Q: The target is a DUF1284 domain-containing protein from Acidaminobacter sp.

Target sequence: MLALRGHHLVCRLGFRGLGYSDAFVQQMTEIVHLLRTYPEMKLRVIAGPDVLCDACPHLVDGQCQTAGNSHSEIRIQAMDRAVIQILDLQVGHLYTVQMINERMKARFDKASFDLVCADCRWRALGFCEAGLEGL

Starting minibinder: PLEELRKLDDDALYEYLFSAIDRGASLDEFADIFIAFYERFGKKQWEAVVYLAYILRFKKDFDFDPEKMARYFKKRVDRALGN

In silico complex, binder last:
Amino acid sequence: MLALRGHHLVCRLGFRGLGYSDAFVQQMTEIVHLLRTYPEMKLRVIAGPDVLCDACPHLVDGQCQTAGNSHSEIRIQAMDRAVIQILDLQVGHLYTVQMINERMKARFDKASFDLVCADCRWRALGFCEAGLEGL
Amino acid sequence: PLEELRKLDDDALYEYLFSAIDRGASLDEFADIFIAFYERFGKKQWEAVVYLAYILRFKKDFDFDPEKMARYFKKRVDRALGN
């Protein structure tokens, strides 16, 4: 299923080949290419593990465990819901990539990055901010 | 079957595709789905969903590359449309 969790709607914009593993990087590369090439395609917006999480080494028992326990997934779902709320989307609904891109341009700003990406290890590189500007 | 796919609205057709990917549907079922997508949305969105199915289903289970897969399913579309 093509489903993306809320914070991956942001992270896909900043992807430059950096990630947790070669498998994750390859999956992210293919999905990002698909979304960039075909903005008319629909995807499901979710607040939980998605197609990118399936390739991630931190996915354990259907939960993201970057801190070695299920509390990480609860925190990541809070990030997902924050993005979804900022973009005025609804969990479980289908949207075109183009509609999501338009909502990103209209509603996601510096304060949004500070809220959602405060603890992101990649934030200082500025790739996500640059990706948003390139929409 | 294709006749039933043609009755689905746009979101229901996407959900049917997602279900087919997740359960590992047959080539014949995917052919019908892709015909319905081509008829409904045209070539560009058809290419998108064929590539999606490649990434999520066919890459790991079949001896396809994206180009071979697109050619295989395009022949099925052309036959169904009378081309």
């Amino acid at each position: 299923m093509l489903a993306l969790r809320g914070h991956h709607l942001v992270c896909r914009l900043g992807f430059r080949g950096l990630g947790y593993s070669d498998a994750f990087v390859q999956q992210m590369t293919e999905i990002v290419h698909l979304l960039r090439t075909y903005p008319e395609m629909k995807l499901r917006v979710i607040a939980g593990p998605d197609v990118l999480c399936d390739a991630c080494p931190h996915l354990v028992d259907g939960q993201c465990q970057t801190a070695g326990n299920s509390h990480s997934e609860i925190r990541i779902q809070a990030m997902d819901r924050a993005v979804i709320q900022i973009l005025d989307l609804q969990v479980g609904h289908l949207y075109t990539v183009q509609m999501i891109n338009e909502r990103m341009k209209a509603r996601f700003d510096k304060a949004s990055f500070d809220l959602v990406c405060a603890d992101c290890r990649w934030r200082a590189l500025g790739f996500c901010e640059a990706g948003l500007e390139g929409l | 079957p294709l006749e039933e796919l043609r009755k689905l609205d746009d979101d229901a057709l996407y959900e049917y595709l997602f279900s087919a990917i997740d359960r590992g549907a047959s080539l014949d079922e995917f052919a019908d789905i892709f015909i319905a997508f081509y008829e409904r949305f045209g070539k560009k969105q058809w290419e998108a969903v064929v590539y999606l199915a490649y990434i999520l289903r066919f890459k790991k289970d079949f001896d396809f590359d994206p180009e071979k897969m697109a050619r295989y399913f395009k022949k099925r579309v052309d036959r169904a449309l009378g081309n």

A: Every structure and binding outcome here is a computer prediction, not a measurement.

Q: What does Y14N/D22L do to complex formation?

A: Complex formation is predicted to be strongly disfavoured, so the starting design remains the parent. In the binder's helix 2, Y14 lies against target M41 and K42 and hydrogen-bonds to the K42 backbone, while D22 touches target M1 and bonds to its backbone. Asparagine lacks the ring, and leucine's side chain cannot hydrogen-bond. Either loss could matter, but the design has no reliable pose to examine.

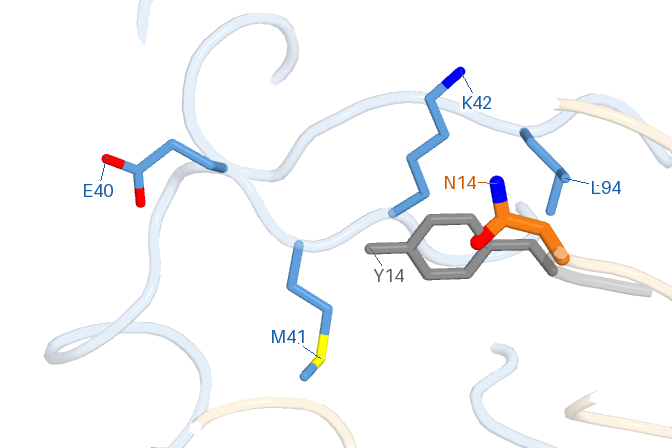
Y14N laid onto the parent's pose, with the old side chain gray, the new one orange, and target E40, M41, K42 and L94 blue. The close-ups each come from a single predicted structure, whose polar contacts are dashed; the text counts only contacts that most of the models share.

Q: True or false: E15D would cost the binder some binding.

A: True, much of the predicted binding is lost. Binder E15 forms a salt bridge with target R44 and rests on target L94. With aspartate, no dependable pose emerges. The charge is the same, so being one carbon shorter probably puts those partners out of reach.

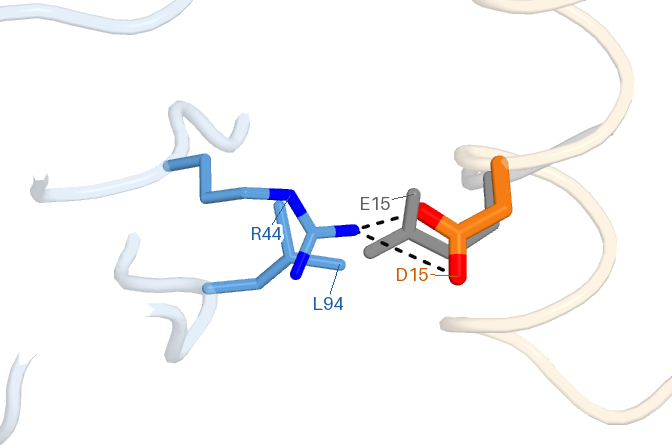
E15D beside target R44 and L94.

Q: Would ordering K44R give me a better binder?

A: Yes, a better one is predicted, and it becomes the parent. In helix 4, the binder's lysine simply leans on target Y38 and E40. Arginine keeps the Y38 contact, forms a salt bridge with E40 and hydrogen-bonds to the target's T37 backbone. Its broad guanidinium group seems able to serve both partners at once.

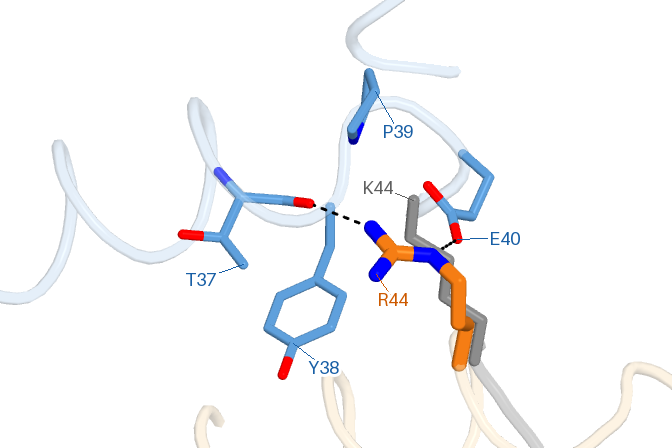
K44R with target T37, Y38, P39 and E40.

Q: Pick the word for binding with E47N: stronger or weaker?

A: Weaker, as modelled. The parent's E47 touches target Y38 and hydrogen-bonds to it. Asparagine still touches but loses the bond, perhaps because it is shorter and a poorer acceptor. Binder I55 also loses contact with target I31.

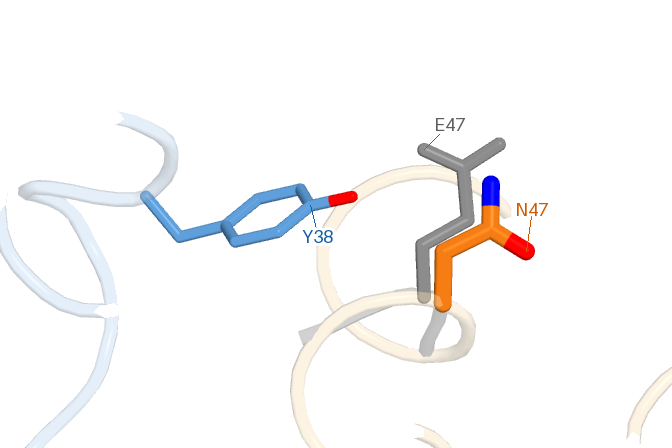
E47N next to target Y38.

Q: Would Q45N outcompete the parent for the target?

A: No, it is expected to lose. Binder Q45 rests against target E40, whereas asparagine only grazes E40 and M41. The amide is unchanged, which points to lost reach.

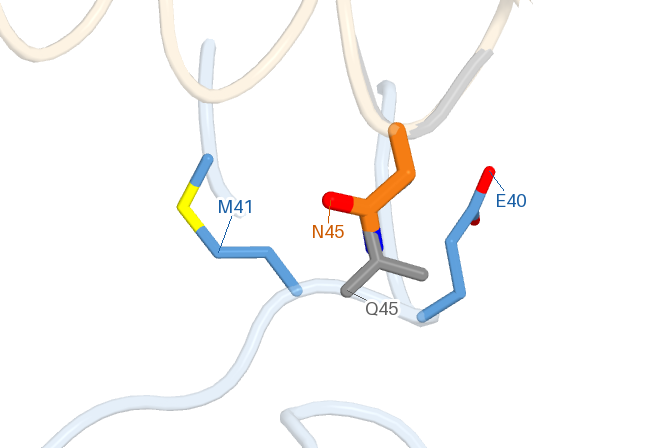
Q45N with target E40 and M41.

Q: Is R44V a stronger or a weaker candidate?

A: Far weaker, the prediction suggests. Short, nonpolar valine can reproduce neither the binder arginine's salt bridge to target E40 nor its bond to the T37 backbone. That is a likely cause, though the design finds no convincing placement on the target.

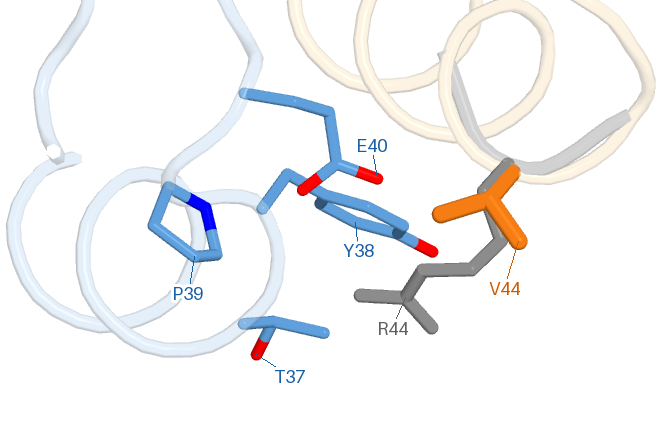
R44V laid onto the parent's pose, near target T37, Y38, P39 and E40.

Q: How does A48V/K59G affect complex formation?

A: It is predicted to be heavily disfavoured. Binder A48 nestles against target Y38 and M41, and binder K59 pairs with target E30. Valine may crowd a tight spot, while glycine removes the charge and may loosen the helix. No trustworthy pose results, and the two effects cannot be separated.

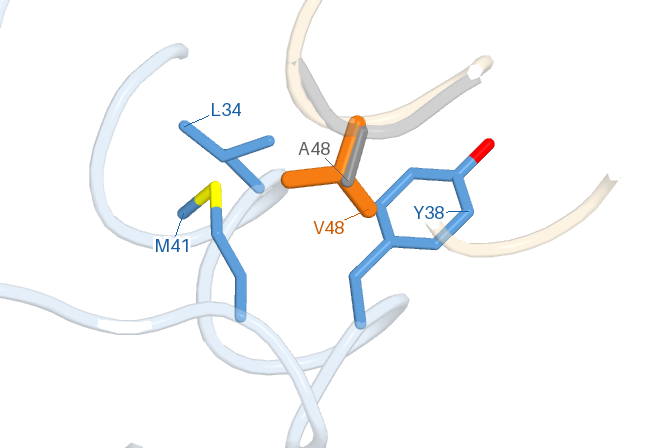
A48V laid onto the parent's pose, among target L34, Y38 and M41.

Q: True or false: W46F/M69A would cost some binding.

A: False; it gains predicted binding and becomes the parent. Neither binder position 46, in helix 4, nor 69, in helix 5, touches the target consistently before or after. Binder R44 gains some packing against target E40, but the contacts do not really explain the result. The smaller side chains might let the helices settle differently, and neither can be credited alone.

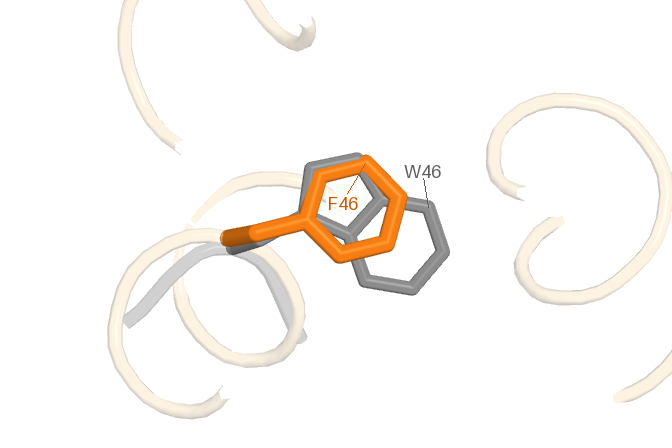
W46F, with no target residue near enough to draw.

Q: Would I get a better binder by ordering K59N?

A: No, a worse one is predicted. Binder K59 forms a salt bridge with target E30, while the shorter, neutral asparagine makes no lasting target contact. Binder E15 also slips off target L94. The missing charge pair is the simplest explanation.

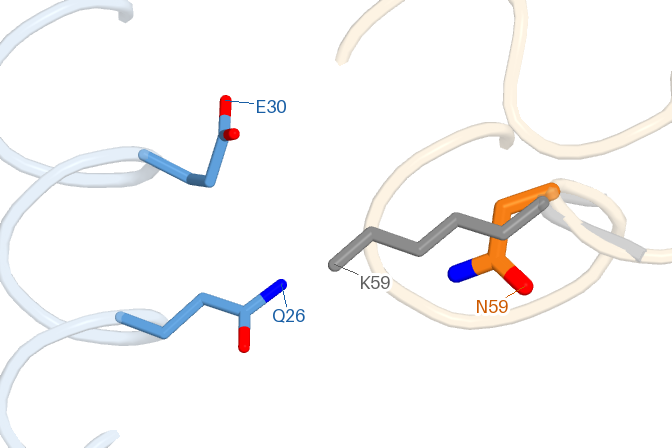
K59N with target Q26 and E30.

Q: Stronger or weaker: which describes F18Y?

A: Weaker, by prediction. Binder F18 sits against target M1 and L2. Tyrosine keeps both and adds a hydrogen bond to the target's K42 backbone. Around it, binder L52 gains target M41, but binder Y14 loses M41 and binder E15 loses target L94. Accommodating the hydroxyl may disturb the neighbours more than the new bond repays.

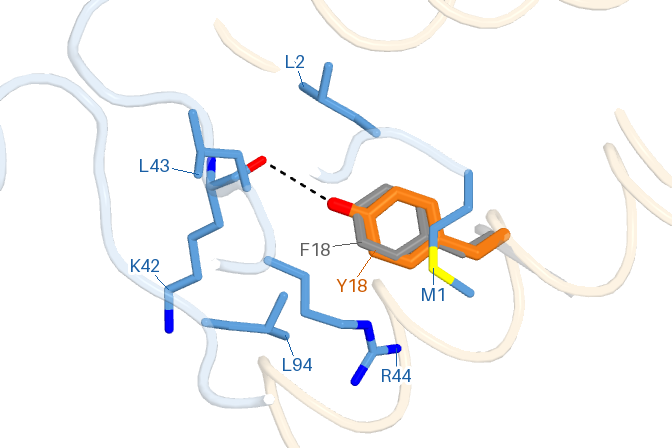
F18Y among target M1, L2, K42, L43, R44 and L94.

Q: Would Q45L beat the parent in competition for the target?

A: Yes, it is predicted to, and it becomes the parent. The binder's glutamine lies against target E40 alone, while leucine covers both E40 and M41, although binder Y14 gives up M41. A nonpolar side chain plausibly suits methionine and the carbon stem of glutamate.

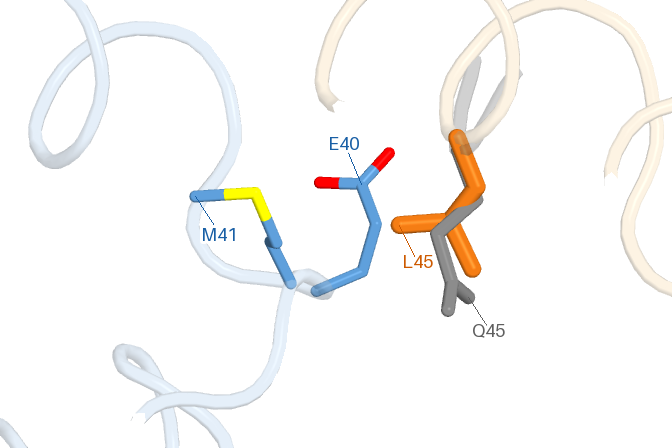
Q45L beside target E40 and M41.

Q: Does I21Y/L45N make a stronger or a weaker candidate?

A: A much weaker one, as computed. Binder I21 only brushes target M1; tyrosine settles against it, but binder D22 loses its hold on M1. Meanwhile, asparagine at 45 scarcely reaches target E40 and M41, which leucine covered. Q45N makes the asparagine a suspect, but the tyrosine's share is unknown.

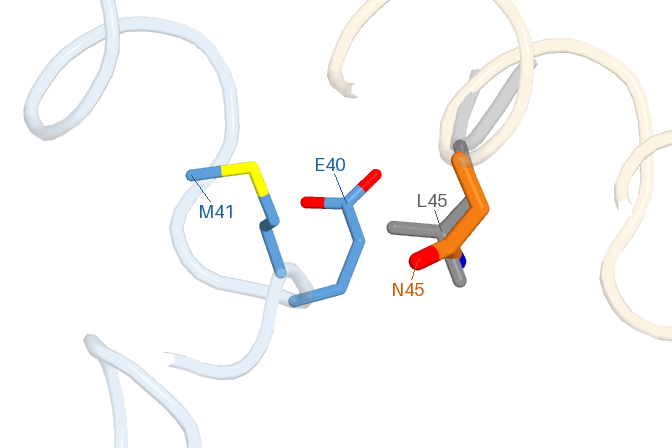
L45N with target E40 and M41.

Q: What is the outcome of F18S for complex formation?

A: It is predicted to be about unaffected, and the parent keeps F18. Serine retains target M1 but loses L2. Binder Y14, E15 and L52 all pick up M1, while binder D22 lets go of it. This rearrangement around the start of the target chain may compensate for the missing ring.

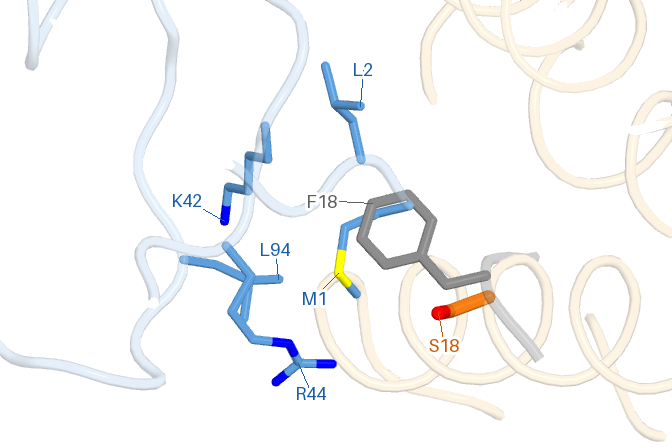
F18S among target M1, L2, K42, R44 and L94.

Q: True or false: Y14S would sacrifice some binding.

A: True, and the predicted loss is large. The parent's Y14 lies against target K42 and L94 and bonds to the K42 backbone; serine merely skims target M1. Binder D11 also loses its salt bridge to K42 and its contact with L94, and binder D22 its bond to M1. The tyrosine appears to hold this stretch of helix 2 against the target.

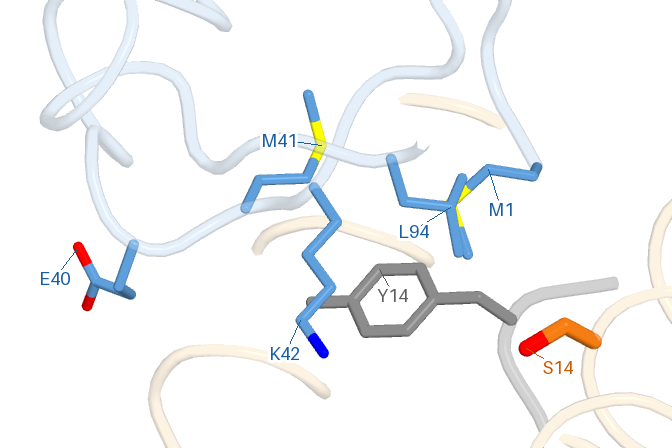
Y14S with target M1, E40, M41, K42 and L94.

Q: Would ordering D22E improve on the parent?

A: No, an equivalent binder is expected, so D22 stays. Glutamate still touches target M1 but drops aspartate's hydrogen bond to its backbone, suggesting that this bond contributes little.

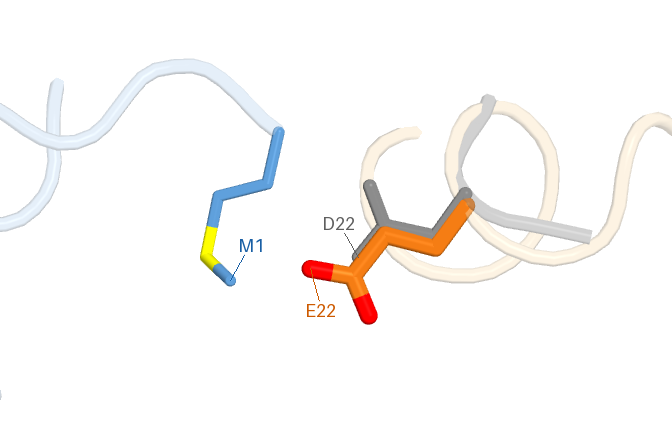
D22E next to target M1.

Q: Is binding stronger or weaker with Y14E?

A: Far weaker, in the prediction. Glutamate might seem a partner for target K42, yet it hardly reaches K42 or M1, and the tyrosine's packing and backbone bond are gone. Binder D11 again loses target K42 and L94, and binder D22 its bond to M1. Charge apparently cannot substitute for the ring and its hydroxyl.

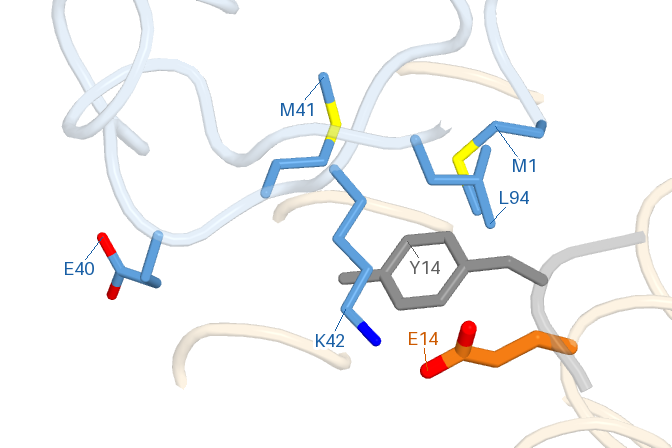
Y14E with target M1, E40, M41, K42 and L94.

Q: Which design is best overall?

A: The one carrying K44R/Q45L/W46F/M69A, which is predicted to bind far better than the start, with a confidently modelled interface.

Final sequence: PLEELRKLDDDALYEYLFSAIDRGASLDEFADIFIAFYERFGKRLFEAVVYLAYILRFKKDFDFDPEKAARYFKKRVDRALGN

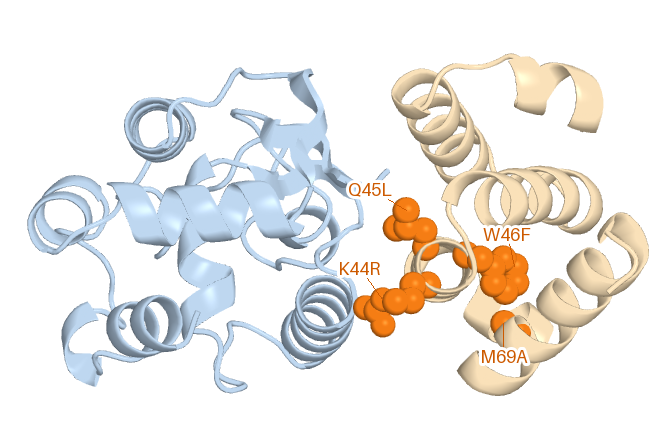
The whole final complex, with the target pale blue, the binder pale orange and the side chains that differ from the start as orange spheres.

Q: What does this target want from a binder?

A: On binder helix 2, the predictions favour tyrosine at 14 against target K42 and L94, and glutamate at 15 reaching target R44. On helix 4, they favour arginine at 44 for target T37, Y38 and E40, leucine at 45 over E40 and M41, glutamate at 47 bonding to Y38, and lysine at 59 pairing with E30. Binder F46 and A69 are favoured together, apparently indirectly.

Binder Y51, L52 and I55 cover the largely nonpolar patch around target L34, though no replacement probes them. Alanine is the cautious choice at binder position 48. Position 22 accepts either acid, and 18 accepts phenylalanine or serine better than tyrosine.

The predictions argue against removing the tyrosine at 14 or shortening the side chains at 15, 44, 45, 47 and 59. Keeping a charge or an amide seems insufficient if it can no longer reach its partner.